Side-chain replacements in a nanobody against a VCBS repeat-containing protein

The target is a VCBS repeat-containing protein from Gammaproteobacteria, possibly one domain of it. The binder is a 112-residue nanobody, numbered sequentially rather than by an antibody scheme. All structures and binding effects described here are computed, not measured.

Target sequence: MKTSAITLSALLFAGAANAATAEDFGATQDLLINEDVKTLHIVDINADNRKDLVWVTSTGAVKYKLKNNDGLASLESLPGTRWRLEYNHRNEVKFINFTVQGGVLETHDDKFYSISDITMSNTGTLDFCTPLSYGLDKTGCQWQYSVTEILPNVMKGVDKRLNATWVAYKLVN

Starting nanobody: EVQLVESGGGLVQAGGSLRLSCVASGIDVSTSSLAWYRQPPGNERDWVATISKGRTHYADSVKGRFTVSRDNAKNTLYLQMNSLEPEDTATYYCWDMRRNIWGQGTLVTVSS

The two are predicted to dock like this:
């Protein structure tokens, strides 16, 4: 009968992770020269089925290098992406569609808010905001979101108005 | 390939009415989140209206005058514009918000 607990944990760790090899990255070279590397992770962060390099600096910044040397994530990669934002301690979900003009935040009751003031700090934090009133003709930055961790397919952050943490997952279009 | 094609624009007198169409292909209008935007000459695009899951929302400037609807059999989004004013002069665009796909636009000119 020793079946239920074993199968859940063991299968998740054993079954999927072992595809990455040195061939999944370019020729052997010195990695991360002049980088502040406190921890290093190997994970498929852009959902292209190739393992990438992700590391955390001593100051807590998260950096990555894609297998094909695409460099660090940037604001230029957000337009055209759609994200499902889930609050950690609230039963609440929102959707974000980033565009070249900023974006649209959608609540589960089909209200839409303009996203503005998308900025990225030197340490890799991303901030954006919406007005308090729905309607894409509304402007303002009264409802603020701060992204504390960003990867190509996952973001984590804080809703500064609710003082609530959230995780956002990139949706496939 | 997803495409949105607007039509029905033209010249109309102030106080008149016009109905715009946005014919979609590659998506199902009945399940999509779609919007109308307009770009007045020399200005940026302004939001007009949104339809999603049977709910509609309108910019304050068009409430009571404009109505969004869709015909699922024709896979078409409509914008009915009544009581038109010269300020409504613009190129009107249909937008699939979730896929970030725009149509090419149709010009509406409202003469005084």
């Amino acid at each position: 009968m020793k079946t239920s607990a074993i199968t859940l944990s063991a299968l998740l760790f054993a079954g999927a992770a072992n595809a990455a090899t040195a061939e999944d990255f370019g020729a052997t070279q010195d990695l991360l020269i002049n980088e502040d590397v406190k921890t290093l992770h190997i994970v498929d962060i852009n959902a292209d089925n190739r393992k990438d390099l992700v590391w955390v600096t001593s100051t807590g910044a998260v950096k990555y290098k894609l297998k094909n040397n695409d460099g660090l994530a940037s604001l230029e990669s957000l337009p055209g992406t759609r994200w499902r934002l889930e609050y950690n301690h609230r039963n609440e979900v929102k959707f974000i569609n980033f565009t070249v003009q900023g974006g649209v935040l959608e609540t589960h009751d089909d209200k839409f808010y303009s996203i503005s003031d998308i900025t990225m700090s030197n340490t890799g934090t991303l901030d954006f905001c919406t007005p308090l009133s729905y309607g894409l003709d509304k402007t303002g930055c009264q409802w603020q979101y701060s992204v504390t961790e960003i990867l190509p397919n996952v973001m984590k952050g804080v809703d500064k108005r609710l003082n609530a943490t959230w995780v956002a997952y990139k949706l496939v279009n | 390939e997803v495409q949105l094609v607007e039509s029905g624009g033209g010249l109309v007198q102030a106080g008149g009415s016009l109905r715009l169409s946005c014919v979609a292909s590659g998506i199902d209008v009945s399940t999509s989140s779609l919007a109308w935007y307009r770009q007045p000459p020399g200005n940026e695009r302004d939001w007009v209206a949104t339809i999603s899951k049977g709910r509609t929302h309108y910019a304050d400037s068009v409430k009571g005058r404009f109505t969004v609807s869709r015909d699922n059999a024709k896979n078409t989004l409509y914008l009915q514009m009544n009581s038109l004013e010269p300020e409504d002069t613009a190129t009107y665009y249909c937008w699939d918000m979730r896929r970030n796909i725009w149509g090419q636009g149709t010009l509406v000119t409202v003469s005084s």

The site spans target strands bearing Arg82, Val104, Glu106, Asp110 and Phe112, and loops that include Thr99, Asp109 and Tyr134 through Lys138. The nanobody approaches mainly with CDR2, CDR3 and framework residues Trp47 and Asp60. Each variant is compared with the parent, the best design up to that point.

(1) The first variant has valine in place of Ser33 in CDR1 and histidine in place of Ser52 in CDR2. Ser33 grazes target Phe112, while Ser52 contacts that ring and hydrogen-bonds to target Asp110. Predicted binding is stronger, and this variant becomes the parent. Val33 packs against Phe112 and His52 keeps the hydrogen bond. Binder Met97 gains contact with target Val104 and Glu106, although binder Lys53 loses its salt bridge to Asp110. Better nonpolar cover of Phe112 may explain the gain, but neither replacement is isolated.

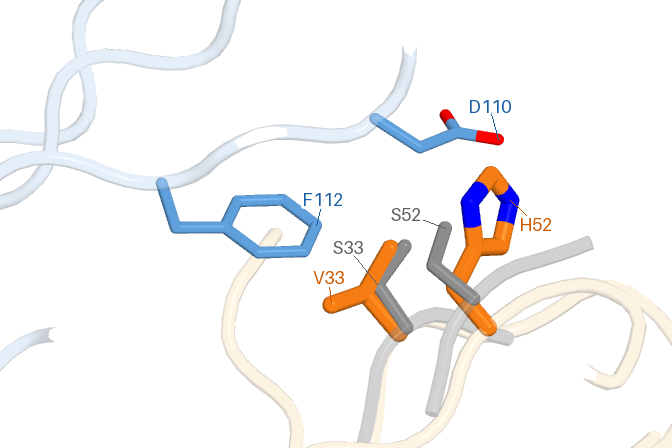
Histidine in place of Ser52 and valine in place of Ser33 near target Asp110 and Phe112, with old side chains gray, new ones orange and target residues blue. Each close-up shows one of several predicted models, with close polar atoms joined by dashes; the discussion ignores those that don't recur across predictions.

(2) Tyrosine in place of His52 is combined with glutamine in place of CDR3 Arg99. The histidine hydrogen-bonds to target Asp110, and the arginine has no persistent contact. The pair is predicted to weaken binding. No reliable binding mode emerges. The larger ring may fit poorly beside Asp110, though an indirect effect of Gln99 is also possible.

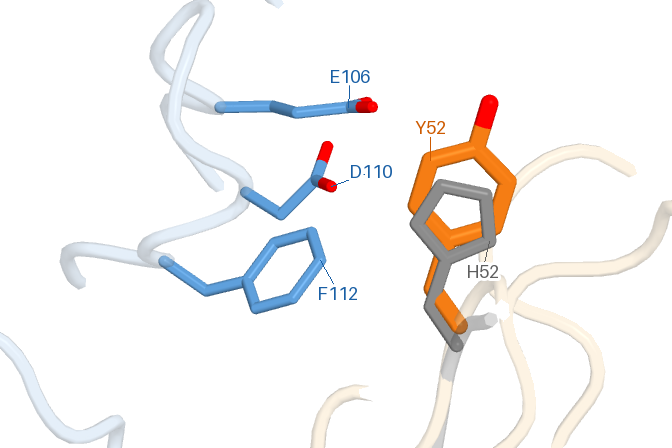
Tyrosine in place of His52, with target Glu106, Asp110 and Phe112.

(3) This variant puts serine in place of Thr50 and tryptophan in place of Arg55, both in CDR2. Thr50 rests on target Phe112; Arg55 lies against target Asp110, near the like charge of Lys111. Predicted binding is much weaker, and the nanobody cannot be placed with confidence. Losing both a methyl group beside the aromatic ring and a positive charge beside the aspartate could account for this.

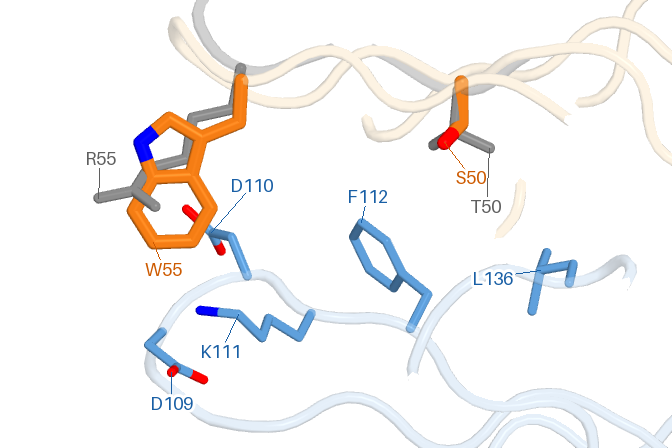
Tryptophan in place of Arg55 and serine in place of Thr50, laid onto the parent's pose, with target Asp110, Lys111 and Phe112.

(4) In CDR3, glycine in place of Arg98 accompanies tyrosine in place of Arg99. Arg98 forms a salt bridge with target Glu106 and lies against target Arg82 despite their shared charge, whereas Arg99 has no steady partner. The combination is predicted to be strongly deleterious. The complex is left undefined, plausibly because glycine offers no side chain to either target residue and loosens the loop. Tyr99 may also contribute.

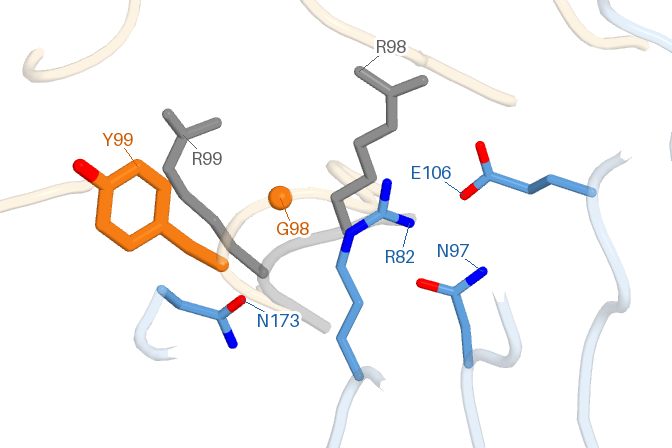
Glycine in place of Arg98 and tyrosine in place of Arg99, laid onto the parent's pose, with target Arg82 and Glu106.

(5) CDR2 receives tyrosine in place of Thr50, which touches target Phe112, and isoleucine in place of Ala59, which touches target Asp137. These replacements are expected to reduce affinity. The nanobody shifts: Tyr50 meets target Leu136 instead of Phe112, and Ile59 finds no lasting contact. Binder Trp47 gains a hydrogen bond to the Leu136 backbone, but contacts with target Tyr134 and Gly135 disappear. The added bulk probably displaces the binder along this loop.

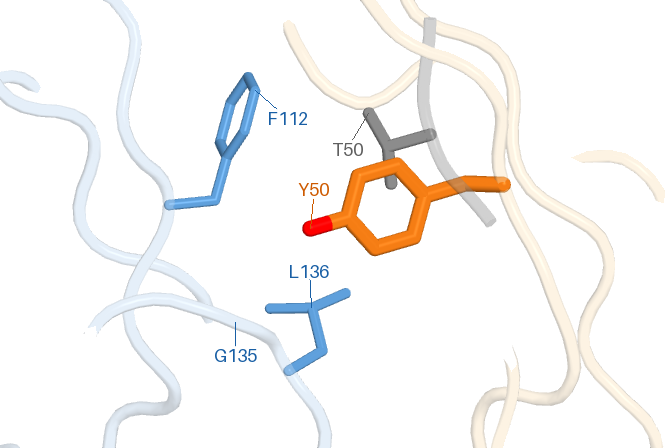
Tyrosine in place of Thr50, with target Phe112, Gly135 and Leu136.

(6) Tryptophan in place of CDR2 His57 is paired with lysine in place of CDR3 Met97. His57 contacts target Tyr134, and Met97 lies across target Val104, Glu106 and Phe112. The variant is predicted to weaken binding sharply and yields no dependable model of the complex. A charge may be costly against the valine and phenylalanine even with a glutamate nearby, or the tryptophan may be too large.

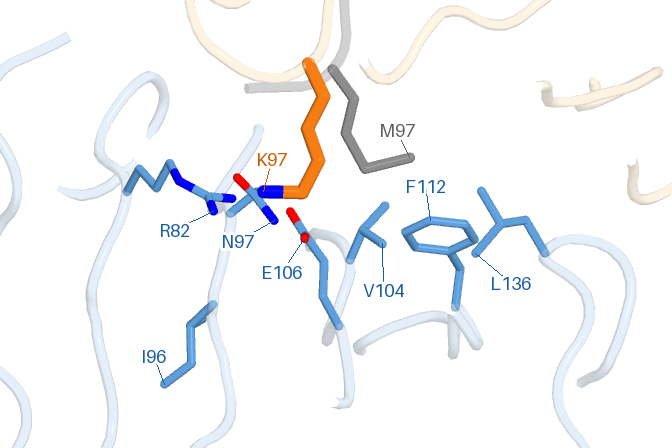
Lysine in place of Met97, laid onto the parent's pose, with target Val104, Glu106 and Phe112.

(7) The only replacement here is proline in place of Arg98, the binder's contact with target Arg82 and Glu106. Predicted binding is far weaker, with no settled orientation on the target. Proline cannot donate a hydrogen bond to the glutamate and restricts the backbone, either of which could unseat CDR3.

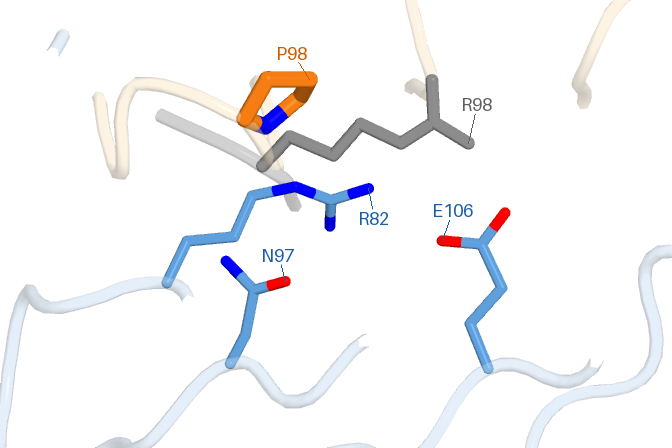
Proline in place of Arg98, with target Arg82, Asn97 and Glu106.

(8) Serine in place of Thr50, the residue resting on target Phe112, is now tested alone. It is predicted to be deleterious, and the binding mode becomes uncertain. Serine keeps the hydroxyl but lacks the methyl group, so that small nonpolar surface appears to matter. The larger loss in variant 3 suggests that Trp55 carries an additional cost.

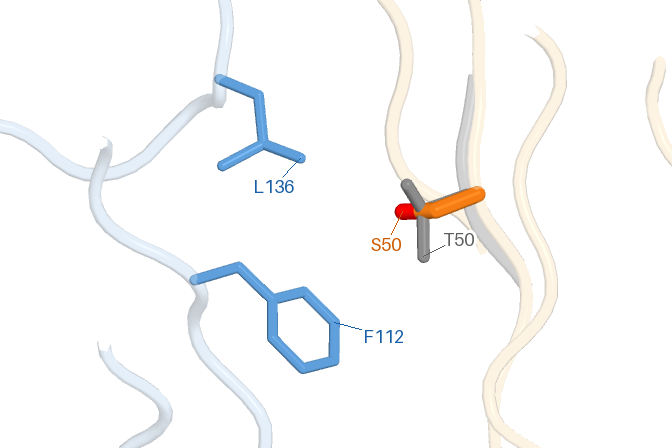
Serine in place of Thr50, with target Phe112 and Leu136.

(9) Asparagine in place of Thr50 alters the same contact with target Phe112. The replacement is expected to reduce affinity greatly. No convincing complex forms, perhaps because a polar amide is a poor substitute for threonine's compact, branched shape against the ring.

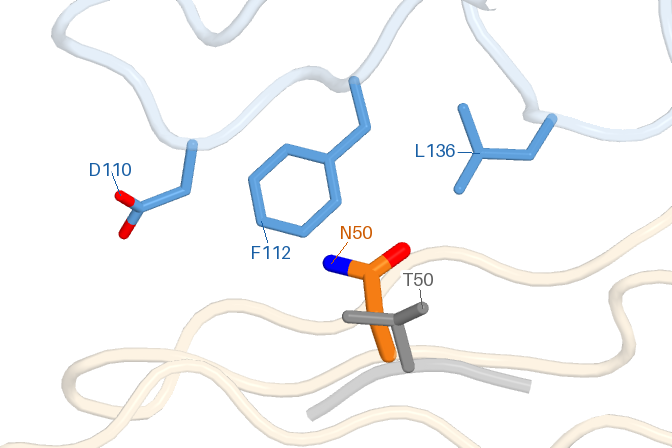
Asparagine in place of Thr50, with target Asp110, Phe112 and Leu136.

(10) This variant carries tryptophan in place of Met97 and asparagine in place of Arg99. The methionine touches target Val104, Glu106 and Phe112; the arginine has no stable contact. Together they are predicted to be highly deleterious, leaving the nanobody's position unresolved. A rigid indole may not fit where flexible methionine does, although the effect of Asn99 cannot be separated.

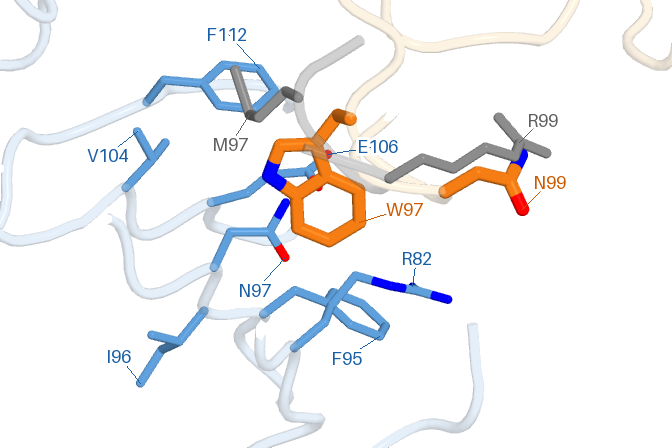
Tryptophan in place of Met97 and asparagine in place of Arg99, with target Val104, Glu106 and Phe112.

(11) Tyrosine in place of His52 returns, now with lysine in place of Arg98. The parent residues bond to target Asp110 and Glu106, respectively, and Arg98 also touches target Arg82. Predicted binding is much weaker, without a trustworthy pose. The loss exceeds that of variant 2, which also has Tyr52, hinting that positive charge alone is insufficient at position 98. Lysine lacks arginine's flat end group for packing against Arg82.

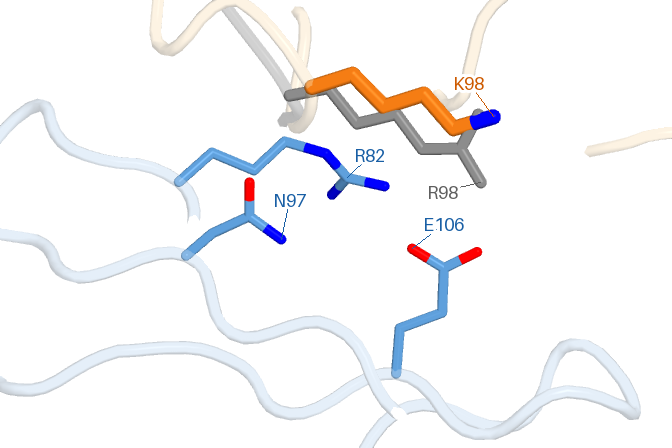
Lysine in place of Arg98, with target Arg82, Asn97 and Glu106.

(12) Lysine in place of Arg55 is combined with tyrosine in place of Arg98. Arg55 touches target Asp110 near Lys111, and Arg98 pairs with target Glu106 beside Arg82. The combination is predicted to strengthen binding and becomes the new parent. Lys55 forms a salt bridge with Asp110, while Tyr98 packs against Arg82 and Glu106 and hydrogen-bonds to the latter. Binder His52 gains target Phe112, and binder Met97 trades Glu106 for target Asn97. Relief of two like-charge pairings is a plausible reason, though the credit cannot be divided.

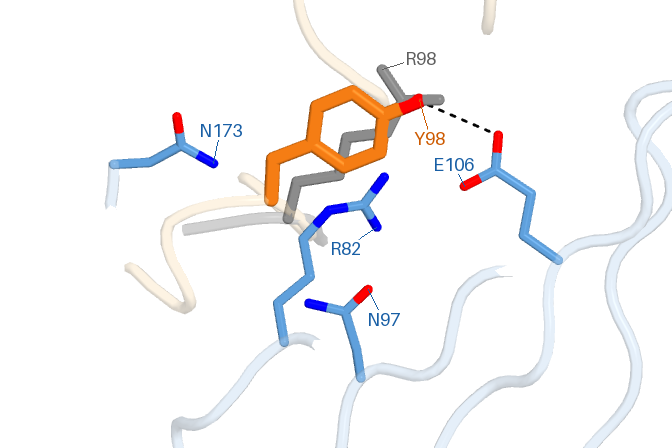
Tyrosine in place of Arg98, with target Arg82, Asn97 and Glu106.

(13) The next variant has isoleucine in place of Thr50, which contacts target Phe112, and lysine in place of Tyr98, which contacts target Arg82 and Glu106. It is expected to reduce affinity substantially, and its placement is unreliable. Lysine probably restores repulsion with Arg82 while giving up the ring's packing. Isoleucine's extra bulk and missing hydroxyl may add to the loss.

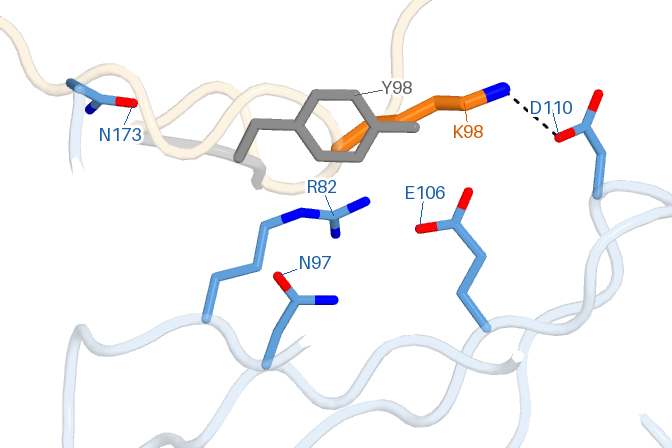
Lysine in place of Tyr98, with target Arg82, Asn97 and Glu106.

(14) Proline in place of Tyr98 removes the ring that lies against target Arg82 and hydrogen-bonds to Glu106. This replacement is predicted to weaken binding severely. As in variant 7, no clear binding mode remains, consistent with a need for a long side chain and an unrestricted backbone here.

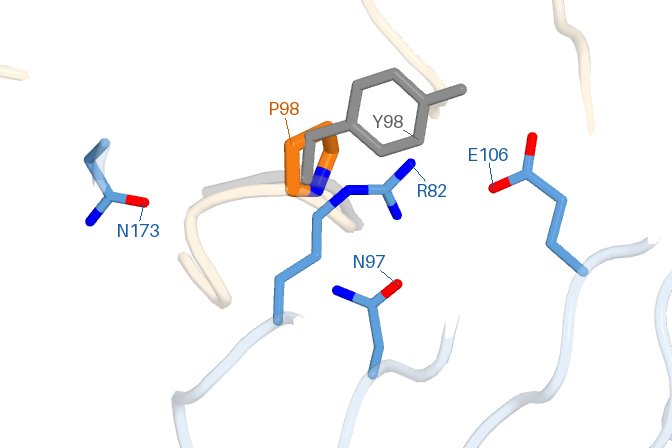
Proline in place of Tyr98, with target Arg82, Asn97 and Glu106.

(15) Tyrosine in place of Trp95 changes the CDR3 residue that covers target Thr99 and Val104. Predicted binding is far weaker. Tyr95 only brushes Thr99 and misses Val104. Binder Met97 also loses target Asn97, and binder Tyr98 loses both its packing and its hydrogen bond with Glu106. The broad indole thus seems to fill its own patch and hold the neighboring loop in position.

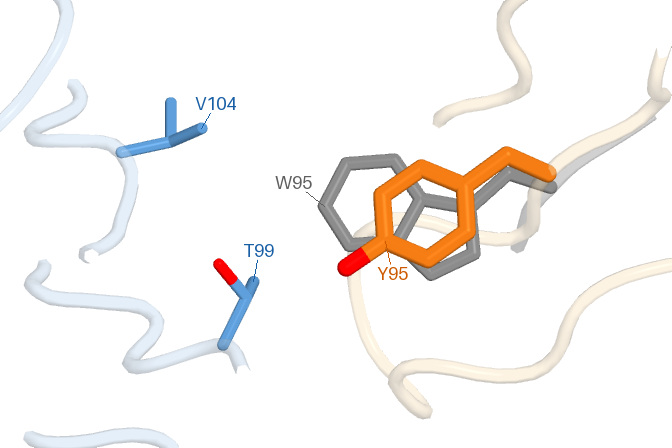
Tyrosine in place of Trp95, with target Thr99 and Val104.

(16) CDR3 receives glutamate in place of Tyr98 and glutamine in place of Asn100. The tyrosine engages target Arg82 and Glu106, and the asparagine touches target Gly80. The pair is predicted to be strongly deleterious, with no well-defined complex. Glutamate could attract Arg82, but it likely repels Glu106 and provides no ring for packing. The share due to Gln100 is unknown.

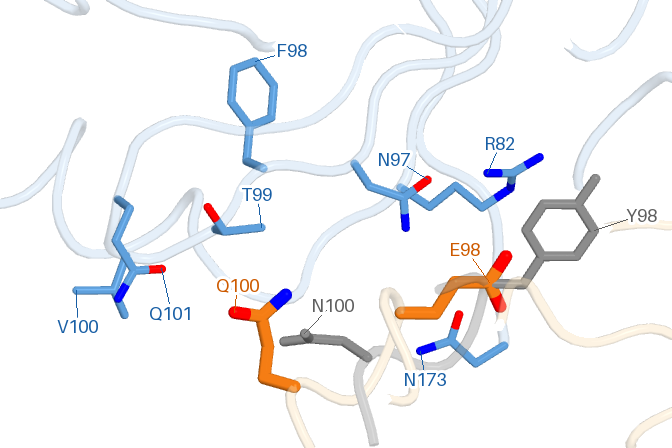
Glutamate in place of Tyr98 and glutamine in place of Asn100, with target Arg82, Asn97 and Thr99.

(17) This variant has lysine in place of His52, which hydrogen-bonds to target Asp110 and touches Phe112. The replacement is expected to enhance affinity greatly and is retained. Lys52 forms salt bridges with both target Glu106 and Asp110 while packing against Asp110 and Phe112. Its flexible hydrocarbon chain apparently lies along the ring and delivers a positive charge to two carboxylates, which serine, histidine and tyrosine are less equipped to do.

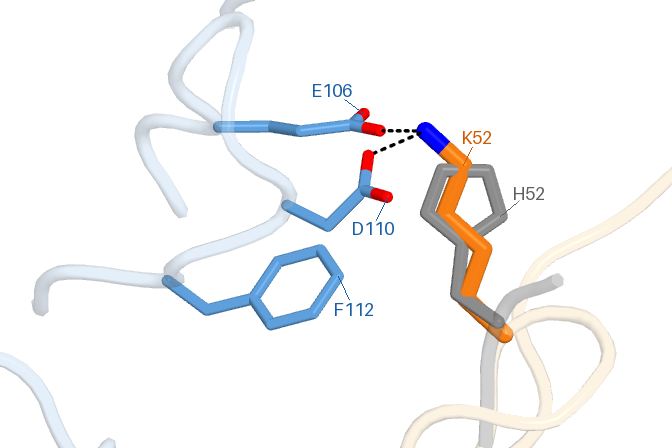
Lysine in place of His52, with target Glu106, Asp110 and Phe112.

Variant 17 is the best design overall, carrying Val33, Lys52, Lys55 and Tyr98. Its interface is modelled with confidence, and its predicted binding is much stronger than that of the starting nanobody.

Final nanobody: EVQLVESGGGLVQAGGSLRLSCVASGIDVSTSVLAWYRQPPGNERDWVATIKKGKTHYADSVKGRFTVSRDNAKNTLYLQMNSLEPEDTATYYCWDMYRNIWGQGTLVTVSS

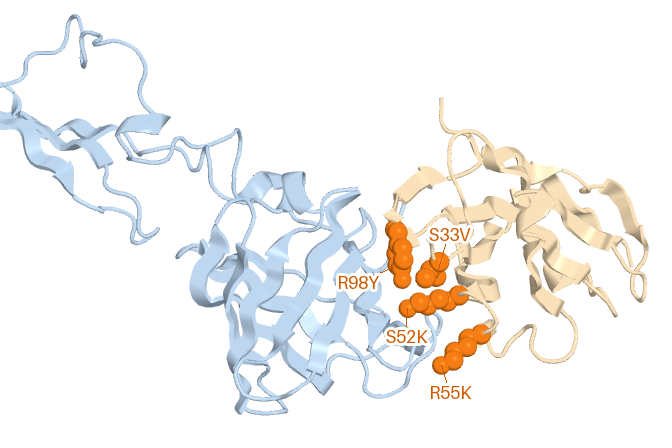
The final complex, with the target pale blue, the binder pale orange and side chains that differ from the start as orange spheres.

Against this target, the predictions favor positive charge directed at Glu106 and Asp110, most clearly from lysine at binder position 52, with Lys55 as a second partner for Asp110. Around target Phe112, they favor compact or flexible packing from binder Val33, Thr50 and Met97. In CDR3, they favor tryptophan at 95 over target Thr99 and Val104, and a flat hydrogen-bond donor at 98, with tyrosine suiting the oppositely charged Arg82 and Glu106. Binder Trp47, His57, Ala59 and Asp60 hold the target's Tyr134 to Lys138 loop, though none is varied alone.

The predictions most directly disfavor serine or asparagine at binder position 50, the smaller tyrosine ring at 95 and proline at 98. On the weaker evidence of paired replacements, they also argue against larger residues at 50, tyrosine at 52, tryptophan at 55, lysine or tryptophan at 97, and glycine, lysine or glutamate at 98.